Designing an antibody Fv against ribonuclease Sa

The target is bacterial guanyl-specific ribonuclease Sa: MRRAVQARWWLFIGLLLCLPPFAQARSHHSHVADAGPAISVADLPPEARTTWRLIRHGGDFPYRRDGVVFGNYEHVLPQRPRGYYHEYTVKTPGARDRGARRIVCGVVPECYYTDNHYRTFRRIEE

The starting binder is this antibody Fv: VH: EVQLVESGGGLVQPGGSLRLSCAASEFSVSNYAMSWVRQAPGKGLEWVSVITERGLTVYADSVKGRFTISRDNSKNTLYLQMNSLRAEDTGVYYCARIDDEVLDYWGQGTLVTVSS VL: DIQMTQSPSSLSASVGDRVTITCQASQDIEKSLNWYQQKPGKAPKLLIFDASSLETGVPSRFSASGSGTDFTFTISSLQPEDIATYYCHQGYDLIHTFGQGTRLEIK

Co-folded model of the target and the binder:
């Protein structure tokens, strides 16, 4: 009990300290709190466009971990209940594993592209 | 293929210090959450520490204040600095990569023995 | 910390037997539970993620189920190469925890 409570307390404090400044009250009808500048579908790498199409059409994903929950533990994306975000692999040419490229989606079309394994994101827009 | 290779284990007296290294290949340690997990002889796995993709560090209560996780991106290496070592710190230390809540790649471990 | 209680601590079974291991979390962890196999002298290896999904290359005799607090891991027909210690693991929060392990032996 004592060790578990202290460890969880530090974890929660760390998470609170990592909250983006966007937690301040913003009344914006046209803004979504996102991690960075947008990227158009046309400007995505070809492999990311392929994953984007699979997400939109509900196709078969090539990696077994595609579609699992993305926890957003570092609050880089807008805060949502756990289970809201799902991650999908974007093929990295030449990689033997999943690589570091992902698309993370909440409710389609709300999706974000990362090429560095969730450290930074760009919102995908058509 | 992704590989993780630990080194720096050895015999050390109680109160001593030791730095473990984990050299990674085929991925950048700066882009992944990374963890240390230890196993005392004949015992189960015990999580020790994590460093997240953006550099947040978290520790088990049993090591907090004594151990420091870090990484050096230019050497693609994860570290565990262990200070004020105790007999109960004896065990095999694994480094592991975290991908989507799983420890998907593990090293083969390095043995740390804390004994007089 | 989320406590993971794994049962039994050890188990002996014959080749061909069905083996069942359980894991209970001290709080609701949804499906954030994984299973690892550790053969003697080796590092642990991921078998099952997201409570029930098999990792690439894992034989179909391995399966798992559960959500919330109660999870089950099954080997449908035990093989000699399945001698190992099995661990459940939660990745629900940043502090990870493992069950205490189940040592599996062949009679």
């Amino acid at each position: 009990m004592r060790r578990a409570v202290q460890a969880r307390w530090w974890l929660f404090i760390g998470l609170l300290l990592c909250l983006p400044p966007f937690a301040q009250a913003r009344s914006h009808h046209s803004h979504v709190a996102d991690a960075g500048p947008a990227i158009s579908v046309a400007d995505l790498p070809p492999e990311a466009r392929t994953t984007w199409r699979l997400i939109r059409h509900g196709g078969d994903f090539p990696y077994r971990r595609d579609g699992v929950v993305f926890g957003n533990y570092e609050h880089v994306l807008p805060q949502r209940p756990r289970g809201y975000y799902h991650e999908y692999t974007v093929k990295t040419p030449g990689a033997r594993d999943r690589g570091a490229r992902r698309i993370v989606c909440g409710v389609v079309p709300e999706c974000y592209y990362t090429d560095n394994h969730y450290r930074t994101f760009r919102r995908i827009e058509e | 293929e992704v590989q993780l290779v630990e080194s720096g284990g050895g015999l050390v007296q109680p109160g001593g210090s030791l730095r473990l290294s984990c050299a990674a290949s085929e991925f950048s340690v700066s882009n992944y959450a990374m963890s240390w997990v230890r196993q005392a002889p004949g015992k189960g796995l015990e999580w020790v520490s994590v460093i997240t993709e953006r550099g947040l560090t978290v520790y088990a209560d049993s090591v907090k204040g004594r151990f420091t996780i870090s990484r050096d991106n230019s050497k693609n290496t994860l570290y565990l600095q262990m200070n004020s070592l105790r007999a109960e710190d004896t065990g095999v230390y694994y480094c592991a990569r975290i991908d989507d809540e799983v420890l998907d790649y593990w090293g083969q471990g390095t043995l740390v023995t804390v004994s007089s | 910390d989320i406590q993971m209680t794994q049962s039994p601590s050890s188990l002996s079974a014959s080749v061909g037997d069905r083996v069942t291991i359980t894991c209970q979390a001290s709080q609701d962890i949804e499906k954030s539970l994984n299973w690892y196999q550790q053969k003697p002298g080796k590092a642990p290896k991921l078998l099952i993620f997201d409570a029930s999904s098999l990792e690439t290359g894992v034989p179909s005799r391995f399966s798992a189920s559960g959500s919330g607090t109660d999870f089950t891991f099954t080997i449908s027909s035990l093989q000699p190469e399945d001698i190992a210690t099995y661990y459940c693991h939660q990745g629900y929060d940043l502090i990870h925890t493992f069950g205490q392990g189940t040592r599996l032996e062949i009679k």

Numbering is sequential along each chain. Binder residues carry the prefix VH or VL, and unprefixed residues belong to the target.

The site lies mostly on loops and is rich in arginine, including Arg64, Arg65, Arg82, Arg98 and Arg119, with Arg102 on a strand. Among these sit the acids Glu74, Glu87 and Asp97 and the rings of Phe70, Tyr73, His117 and Tyr118.

All structures and outcomes here come from computed predictions, not from measurements. Each round is compared with the baseline, the best design so far.

Round 1. Problem: Say whether VH D104S with VL I95D raises predicted binding. Solution: It doesn't; it lowers it sharply, and the baseline stays. In CDR-H3, serine gives up the salt bridge from VH Asp104 to Arg65. VL position 95, in CDR-L3, has no stable contact before or after. The pose shifts, and VH Asp99 loses its bridges to Arg65 and Arg98. Lost charge pairing is a plausible cause, though either mutation could contribute.

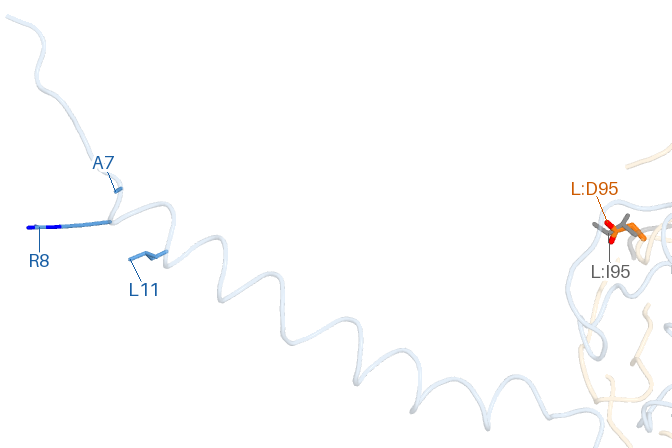
VL I95D is shown with Ala7, Arg8 and Leu11, with the old side chain gray, the new one orange and target residues blue. The close-ups each come from a single predicted structure, whose polar contacts are dashed; the text counts only contacts that most of the models share.

Round 2. Problem: Does VL E30G reduce how well the binder holds the target? Solution: No, the predicted hold is about the same, and the baseline stays. VL Glu30, in CDR-L1, lies against Arg82 and forms a salt bridge with it, whereas glycine makes no lasting contact. That bridge appears dispensable, perhaps because VH Glu101 also pairs with Arg82.

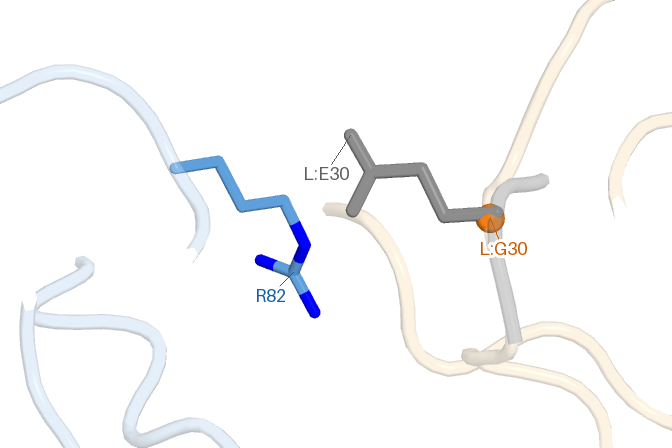
VL E30G is shown with Arg82.

Round 3. Problem: Do VH E53P, VH V102F and VL E30G weaken or strengthen the modelled association? Solution: They weaken it and are dropped. VH Glu53, in CDR-H2, hydrogen-bonds to His117 and, through its backbone, to Arg119. Proline, lacking a polar side chain and a backbone NH, only grazes Glu74 and Arg119. VH Phe102 rests on Arg65 as valine does. Since VL E30G alone is neutral, suspicion falls on the VH mutations.

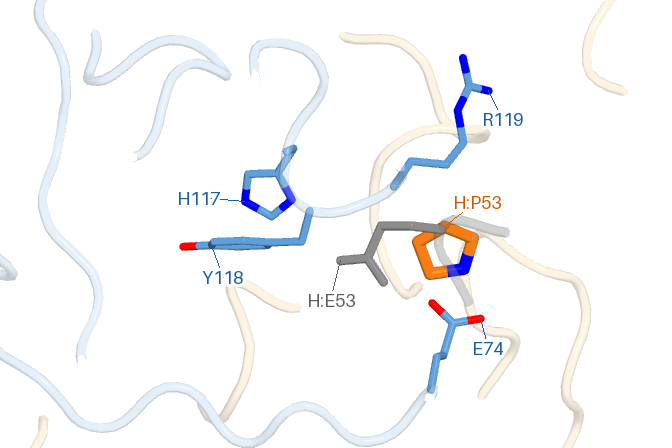
VH E53P is shown with Glu74, His117, Tyr118 and Arg119.

Round 4. Problem: Say whether VH S30R, VH Y32W and VL E30Y raise predicted binding. Solution: They do, and all enter the baseline. In CDR-H1, VH Trp32 replaces tyrosine's hydrogen bond to the Gly99 backbone with packing, while still covering Ala100 and His117. VL Tyr30 lies against Arg82 without a salt bridge, and VH Arg30 brings a like charge near Arg119. Broader aromatic packing may outweigh that repulsion, but no mutation earns the credit alone.

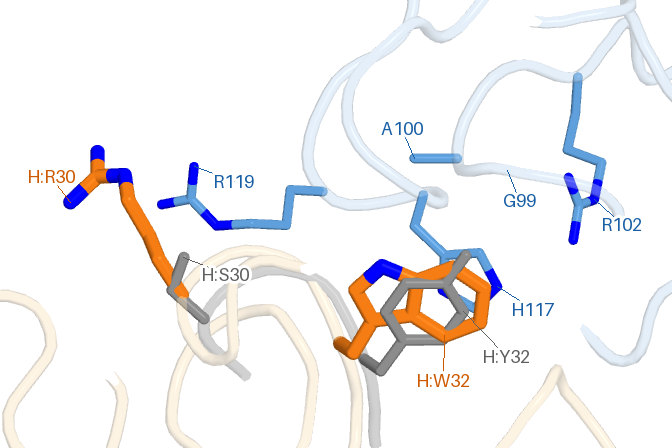
VH Y32W and VH S30R are shown with Gly99, Ala100, His117 and Arg119.

Round 5. Problem: Do VH N31L and VH D99Y loosen the binder's hold? Solution: Yes, the predicted hold is greatly reduced, and neither is kept. In the baseline, VH Asn31 touches Asn116 and Arg119, while VH Asp99 in CDR-H3 pairs with Arg65, Arg98 and Arg102. The variant has no reliable pose, so its contacts are unknown. A bulky, neutral ring probably suits that positive cluster poorly.

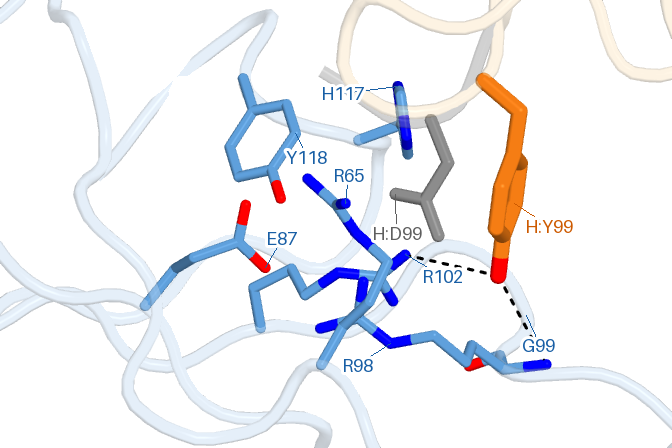
VH D99Y is shown with Arg65, Arg98, Arg102 and His117.

Round 6. Problem: Do VH R30D and VL G91I weaken or strengthen the modelled association? Solution: They do neither, so the baseline stands. VH Asp30 turns the like-charge approach to Arg119 into a salt bridge, and VL Ile91 in CDR-L3 adds packing against Tyr73 and a backbone hydrogen bond to Arg82. However, VH Asn31 loses touch with Asn116 and Arg119, so gains and losses may cancel.

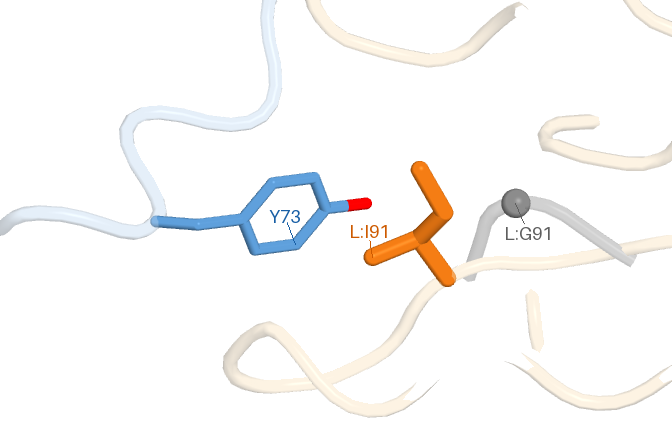
VL G91I is shown with Tyr73.

Round 7. Problem: Say whether VH D99E, VL D50N and VL G91D raise predicted binding. Solution: They don't; they lower it and are dropped. VH Glu99 still pairs with Arg98 and Arg102 but merely rests against Arg65. In CDR-L2, VL Asn50 loses aspartate's contact with Val68, while VL Asp91 keeps the backbone bond to Tyr73. The pose shifts, breaking the bridge from VH Arg97 to Asp97. Glutamate's extra length may matter even with charge conserved.

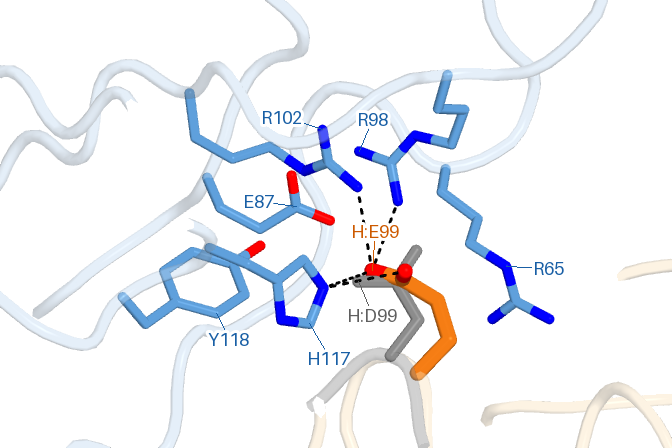
VH D99E is shown with Arg65, Glu87, Arg98 and Arg102.

Round 8. Problem: Do VH D104Y and VL E55Q reduce the binder's grip? Solution: Yes, the predicted grip is far weaker, and the baseline stays. VH Asp104 and VL Glu55, in CDR-L2, each form a salt bridge with Arg65. In the shifted pose, tyrosine only brushes Asp97 and glutamine finds no regular partner. As in round 1, Arg65 seems to need negative charge around it.

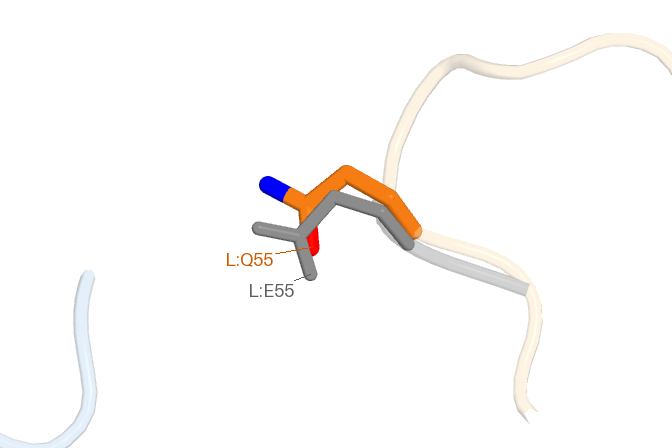
VL E55Q is shown with the old binder overlaid on the new pose and no target residue near enough to draw.

Round 9. Problem: Do VH N31R, VH D99Y and VL D50G weaken or strengthen the modelled association? Solution: They weaken it severely and are discarded. The original residues contact Asn116 and Arg119, the arginine cluster, and Val68, respectively. No trustworthy pose shows what replaces those contacts. VH D99Y is the suspect shared with round 5, although both variants also alter VH Asn31.

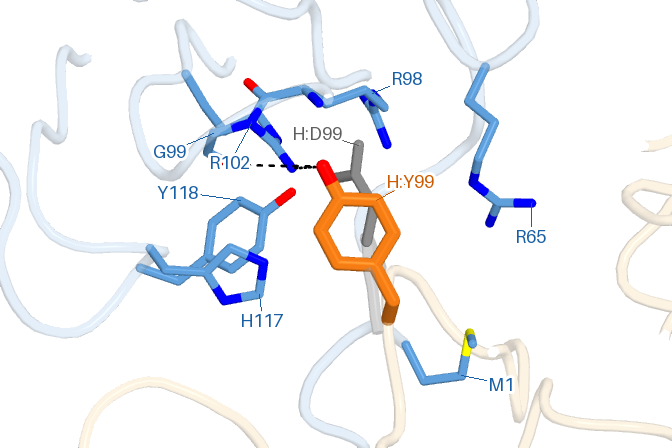
VH D99Y is shown with Arg65, Arg98, Arg102 and Tyr118.

Round 10. Problem: Say whether VH R54E raises predicted binding. Solution: It doesn't; it lowers it greatly, so arginine stays. From CDR-H2, VH Arg54 bridges to Asp34, lies against Glu74 and Val76, and hydrogen-bonds to Glu74 and the Arg119 backbone. Glutamate retains only the packing with Glu74. This lone mutation accounts for the loss, probably by removing those bonds and placing an acid among acids.

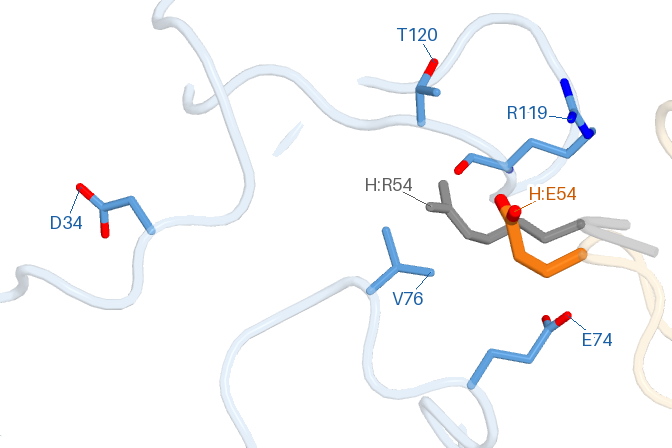
VH R54E is shown with Asp34, Glu74, Val76 and Arg119.

Round 11. Problem: Does VH D100N loosen the binder's hold? Solution: No, the predicted hold becomes firmer, and the mutation joins the baseline. VH Asp100, in CDR-H3, touches Phe70 and bonds to the Gly71 backbone but sits near the negative Glu87. Asparagine bonds to the Val69 backbone and nestles against Phe70, Glu87 and Tyr118. It likely relieves repulsion while preserving size and hydrogen bonding.

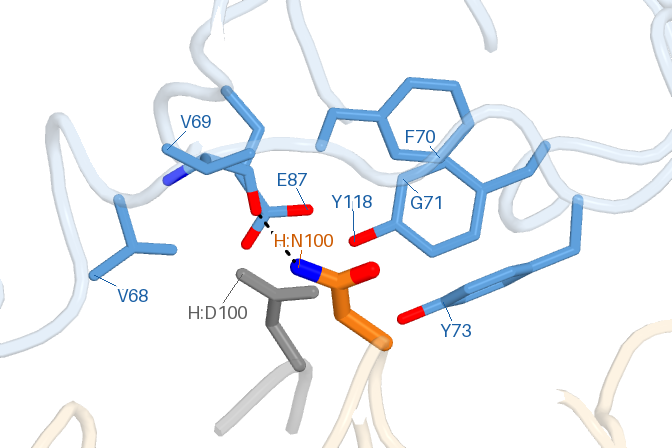
VH D100N is shown with Val69, Phe70, Gly71, Glu87 and Tyr118.

Round 12. Problem: Do VH T52V, VH D99E and VL T56E weaken or strengthen the modelled association? Solution: They weaken it, and none is kept. In CDR-H2, VH Val52 lacks threonine's hydroxyl and loses the hydrogen bond to Glu74. With VH Glu99, the bridge to Arg65 again disappears, as does that from VH Arg97 to Asp97. A new bridge from VL Glu56 in CDR-L2 to Arg64 apparently cannot compensate.

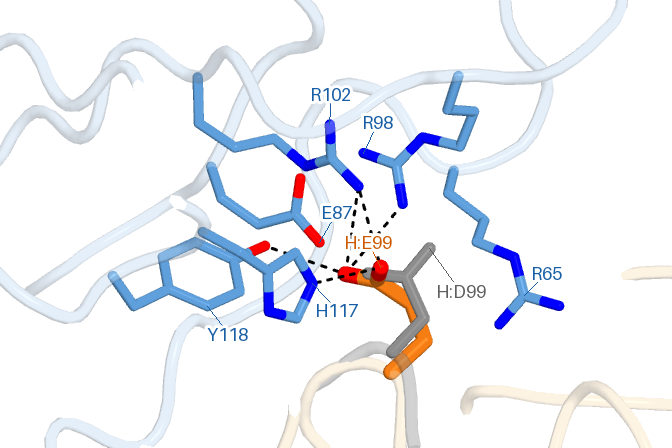
VH D99E is shown with Arg65, Arg98, Arg102, His117 and Tyr118.

Round 13. Problem: Say whether VH N31D, VH V102Y and VL K31S raise predicted binding. Solution: They don't; they lower it, leaving the baseline unchanged. VH Asp31 turns packing with Arg119 into a salt bridge, VH Tyr102 meets Arg65 more fully than valine, and VL Ser31 in CDR-L1 newly skims Arg82. VH Glu53 loses its backbone bond to Arg119, but otherwise the contacts do not explain the decline.

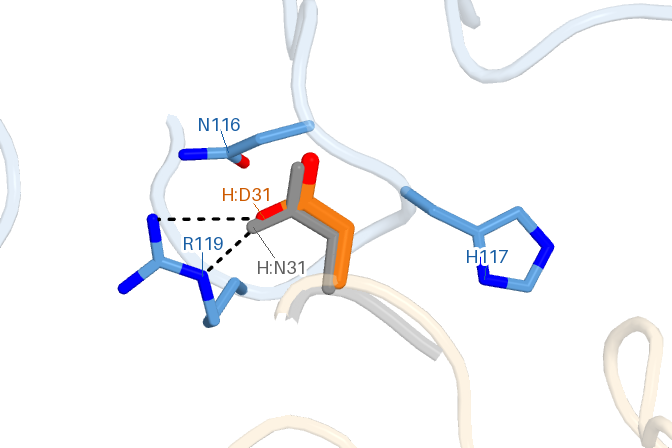
VH N31D is shown with Asn116, His117 and Arg119, with the old binder overlaid on the new pose.

Round 14. Problem: Do VH I98L and VL Y92L reduce the binder's grip? Solution: No, the predicted grip tightens, and both enter the baseline. In CDR-H3, VH Ile98 hardly reaches His117, whereas leucine settles against Tyr73. VH Thr52 and VH Glu53 also gain contact with Tyr73, though VL Gly91 loses its bond there. In CDR-L3, VL Leu92 keeps tyrosine's packing with Arg82. A closer fit around Tyr73 may explain the pair's gain.

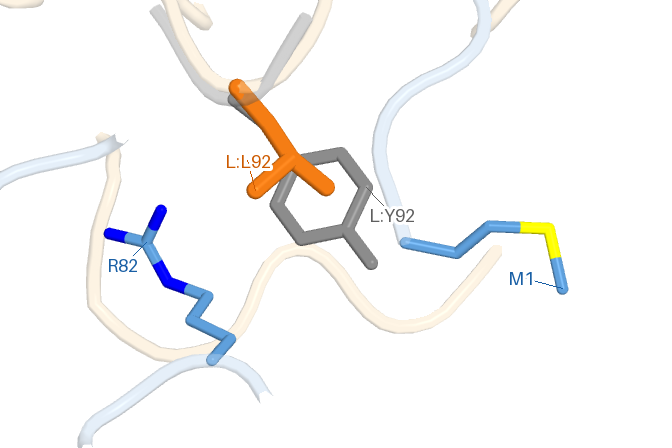
VL Y92L is shown with Met1 and Arg82, with the old binder overlaid on the new pose.

Round 15. Problem: Do VH E53T and VH G55M weaken or strengthen the modelled association? Solution: They weaken it and are dropped. VH Thr53 replaces the like-charge approach to Glu74 with a hydrogen bond but forfeits bonds to Tyr73, His117 and Arg119. Nearby in CDR-H2, VH Met55 makes no stable contact, where glycine grazes Glu74. Glutamate's network seems worth more than relief from repulsion, though losing glycine could also strain the loop.

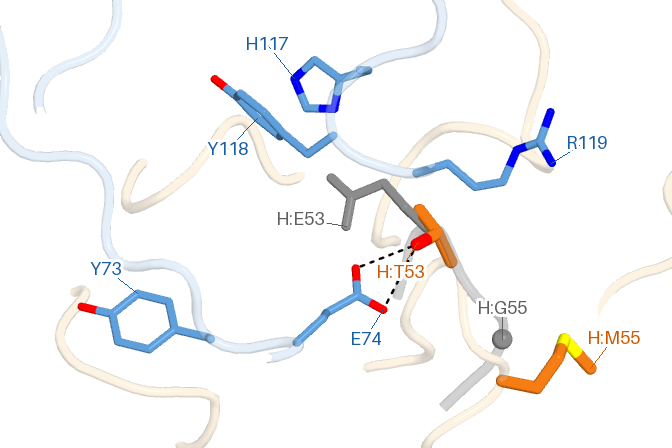
VH E53T and VH G55M are shown with Tyr73, Glu74, His117 and Arg119.

Round 16. Problem: Say whether VH W32Y, VH E53P and VL L92Y raise predicted binding. Solution: They don't; they lower it, and the baseline stays. VH Tyr32 touches His117 but no longer Gly99 or Ala100, and VH Pro53 keeps only packing with Arg119. VL Tyr92 adds a backbone bond to Arg82. Proline is again a likely liability, but the accompanying reversions prevent assigning blame.

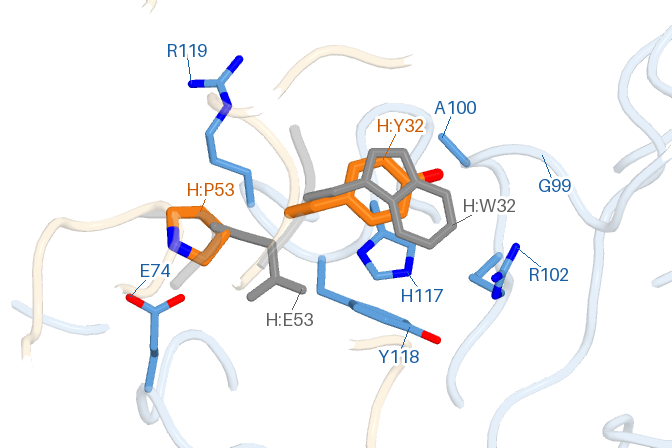
VH E53P and VH W32Y are shown with Glu74, Gly99, Ala100, His117 and Arg119.

Round 17. Problem: Do VH W32Y, VH N100G and VL Y30D loosen the binder's hold? Solution: Yes, the predicted hold falls steeply, and none is kept. Glycine loses VH Asn100's bonds to the Val69 and Gly71 backbone and its packing with Phe70 and Tyr118. VL Asp30 lets go of Arg82, VH Tyr32 bonds to Gly99 but leaves Ala100, and the pose shifts. Removing the side chain at VH position 100 plausibly contributes.

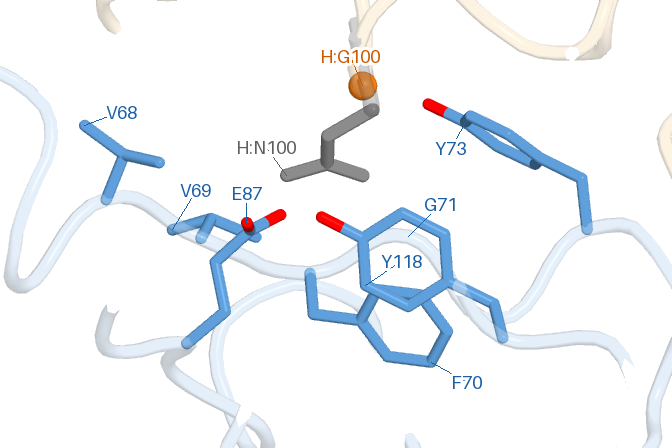
VH N100G is shown with Val69, Phe70, Gly71 and Tyr118.

The best design overall is the baseline from round 14: VH: EVQLVESGGGLVQPGGSLRLSCAASEFSVRNWAMSWVRQAPGKGLEWVSVITERGLTVYADSVKGRFTISRDNSKNTLYLQMNSLRAEDTGVYYCARLDNEVLDYWGQGTLVTVSS VL: DIQMTQSPSSLSASVGDRVTITCQASQDIYKSLNWYQQKPGKAPKLLIFDASSLETGVPSRFSASGSGTDFTFTISSLQPEDIATYYCHQGLDLIHTFGQGTRLEIK

It carries VH S30R, Y32W, I98L and D100N, plus VL E30Y and Y92L. It is predicted to bind far better than the starting Fv, with a confidently modelled interface.

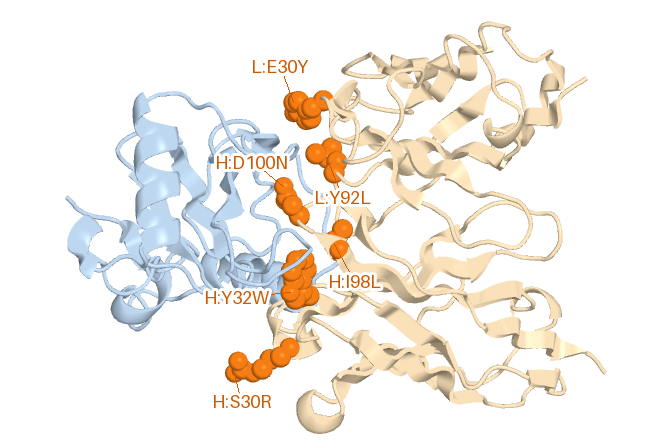
The final complex is shown with the target pale blue, the binder pale orange and side chains that differ from the start as orange spheres.

Against this target, the predictions favor carefully placed acids. VH Asp99 faces Arg65, Arg98 and Arg102, while VH Asp104 and VL Glu55 also pair with Arg65. At VH position 100, beside Glu87, a neutral amide does better than an acid. In CDR-H2, the favored residues are the positive VH Arg54 and the hydrogen-bonding VH Thr52 and VH Glu53.

Around this polar core, the predictions favor aromatic or aliphatic packing: VH Trp32 over Gly99, Ala100 and His117, VH Leu98 against Tyr73, and VL Tyr30 and VL Leu92 along Arg82. These preferences rest on combined mutations and are less certain than those at VH positions 54 and 100.

The predictions disfavor an acid at VH position 54 and, on combined evidence, larger residues at VH position 99, proline or threonine at VH position 53, glycine at VH position 100, and removal of the acids around Arg65. Extra salt bridges to Arg64 or Arg119 bring no predicted gain in the combinations tried, so preserving the central network comes first.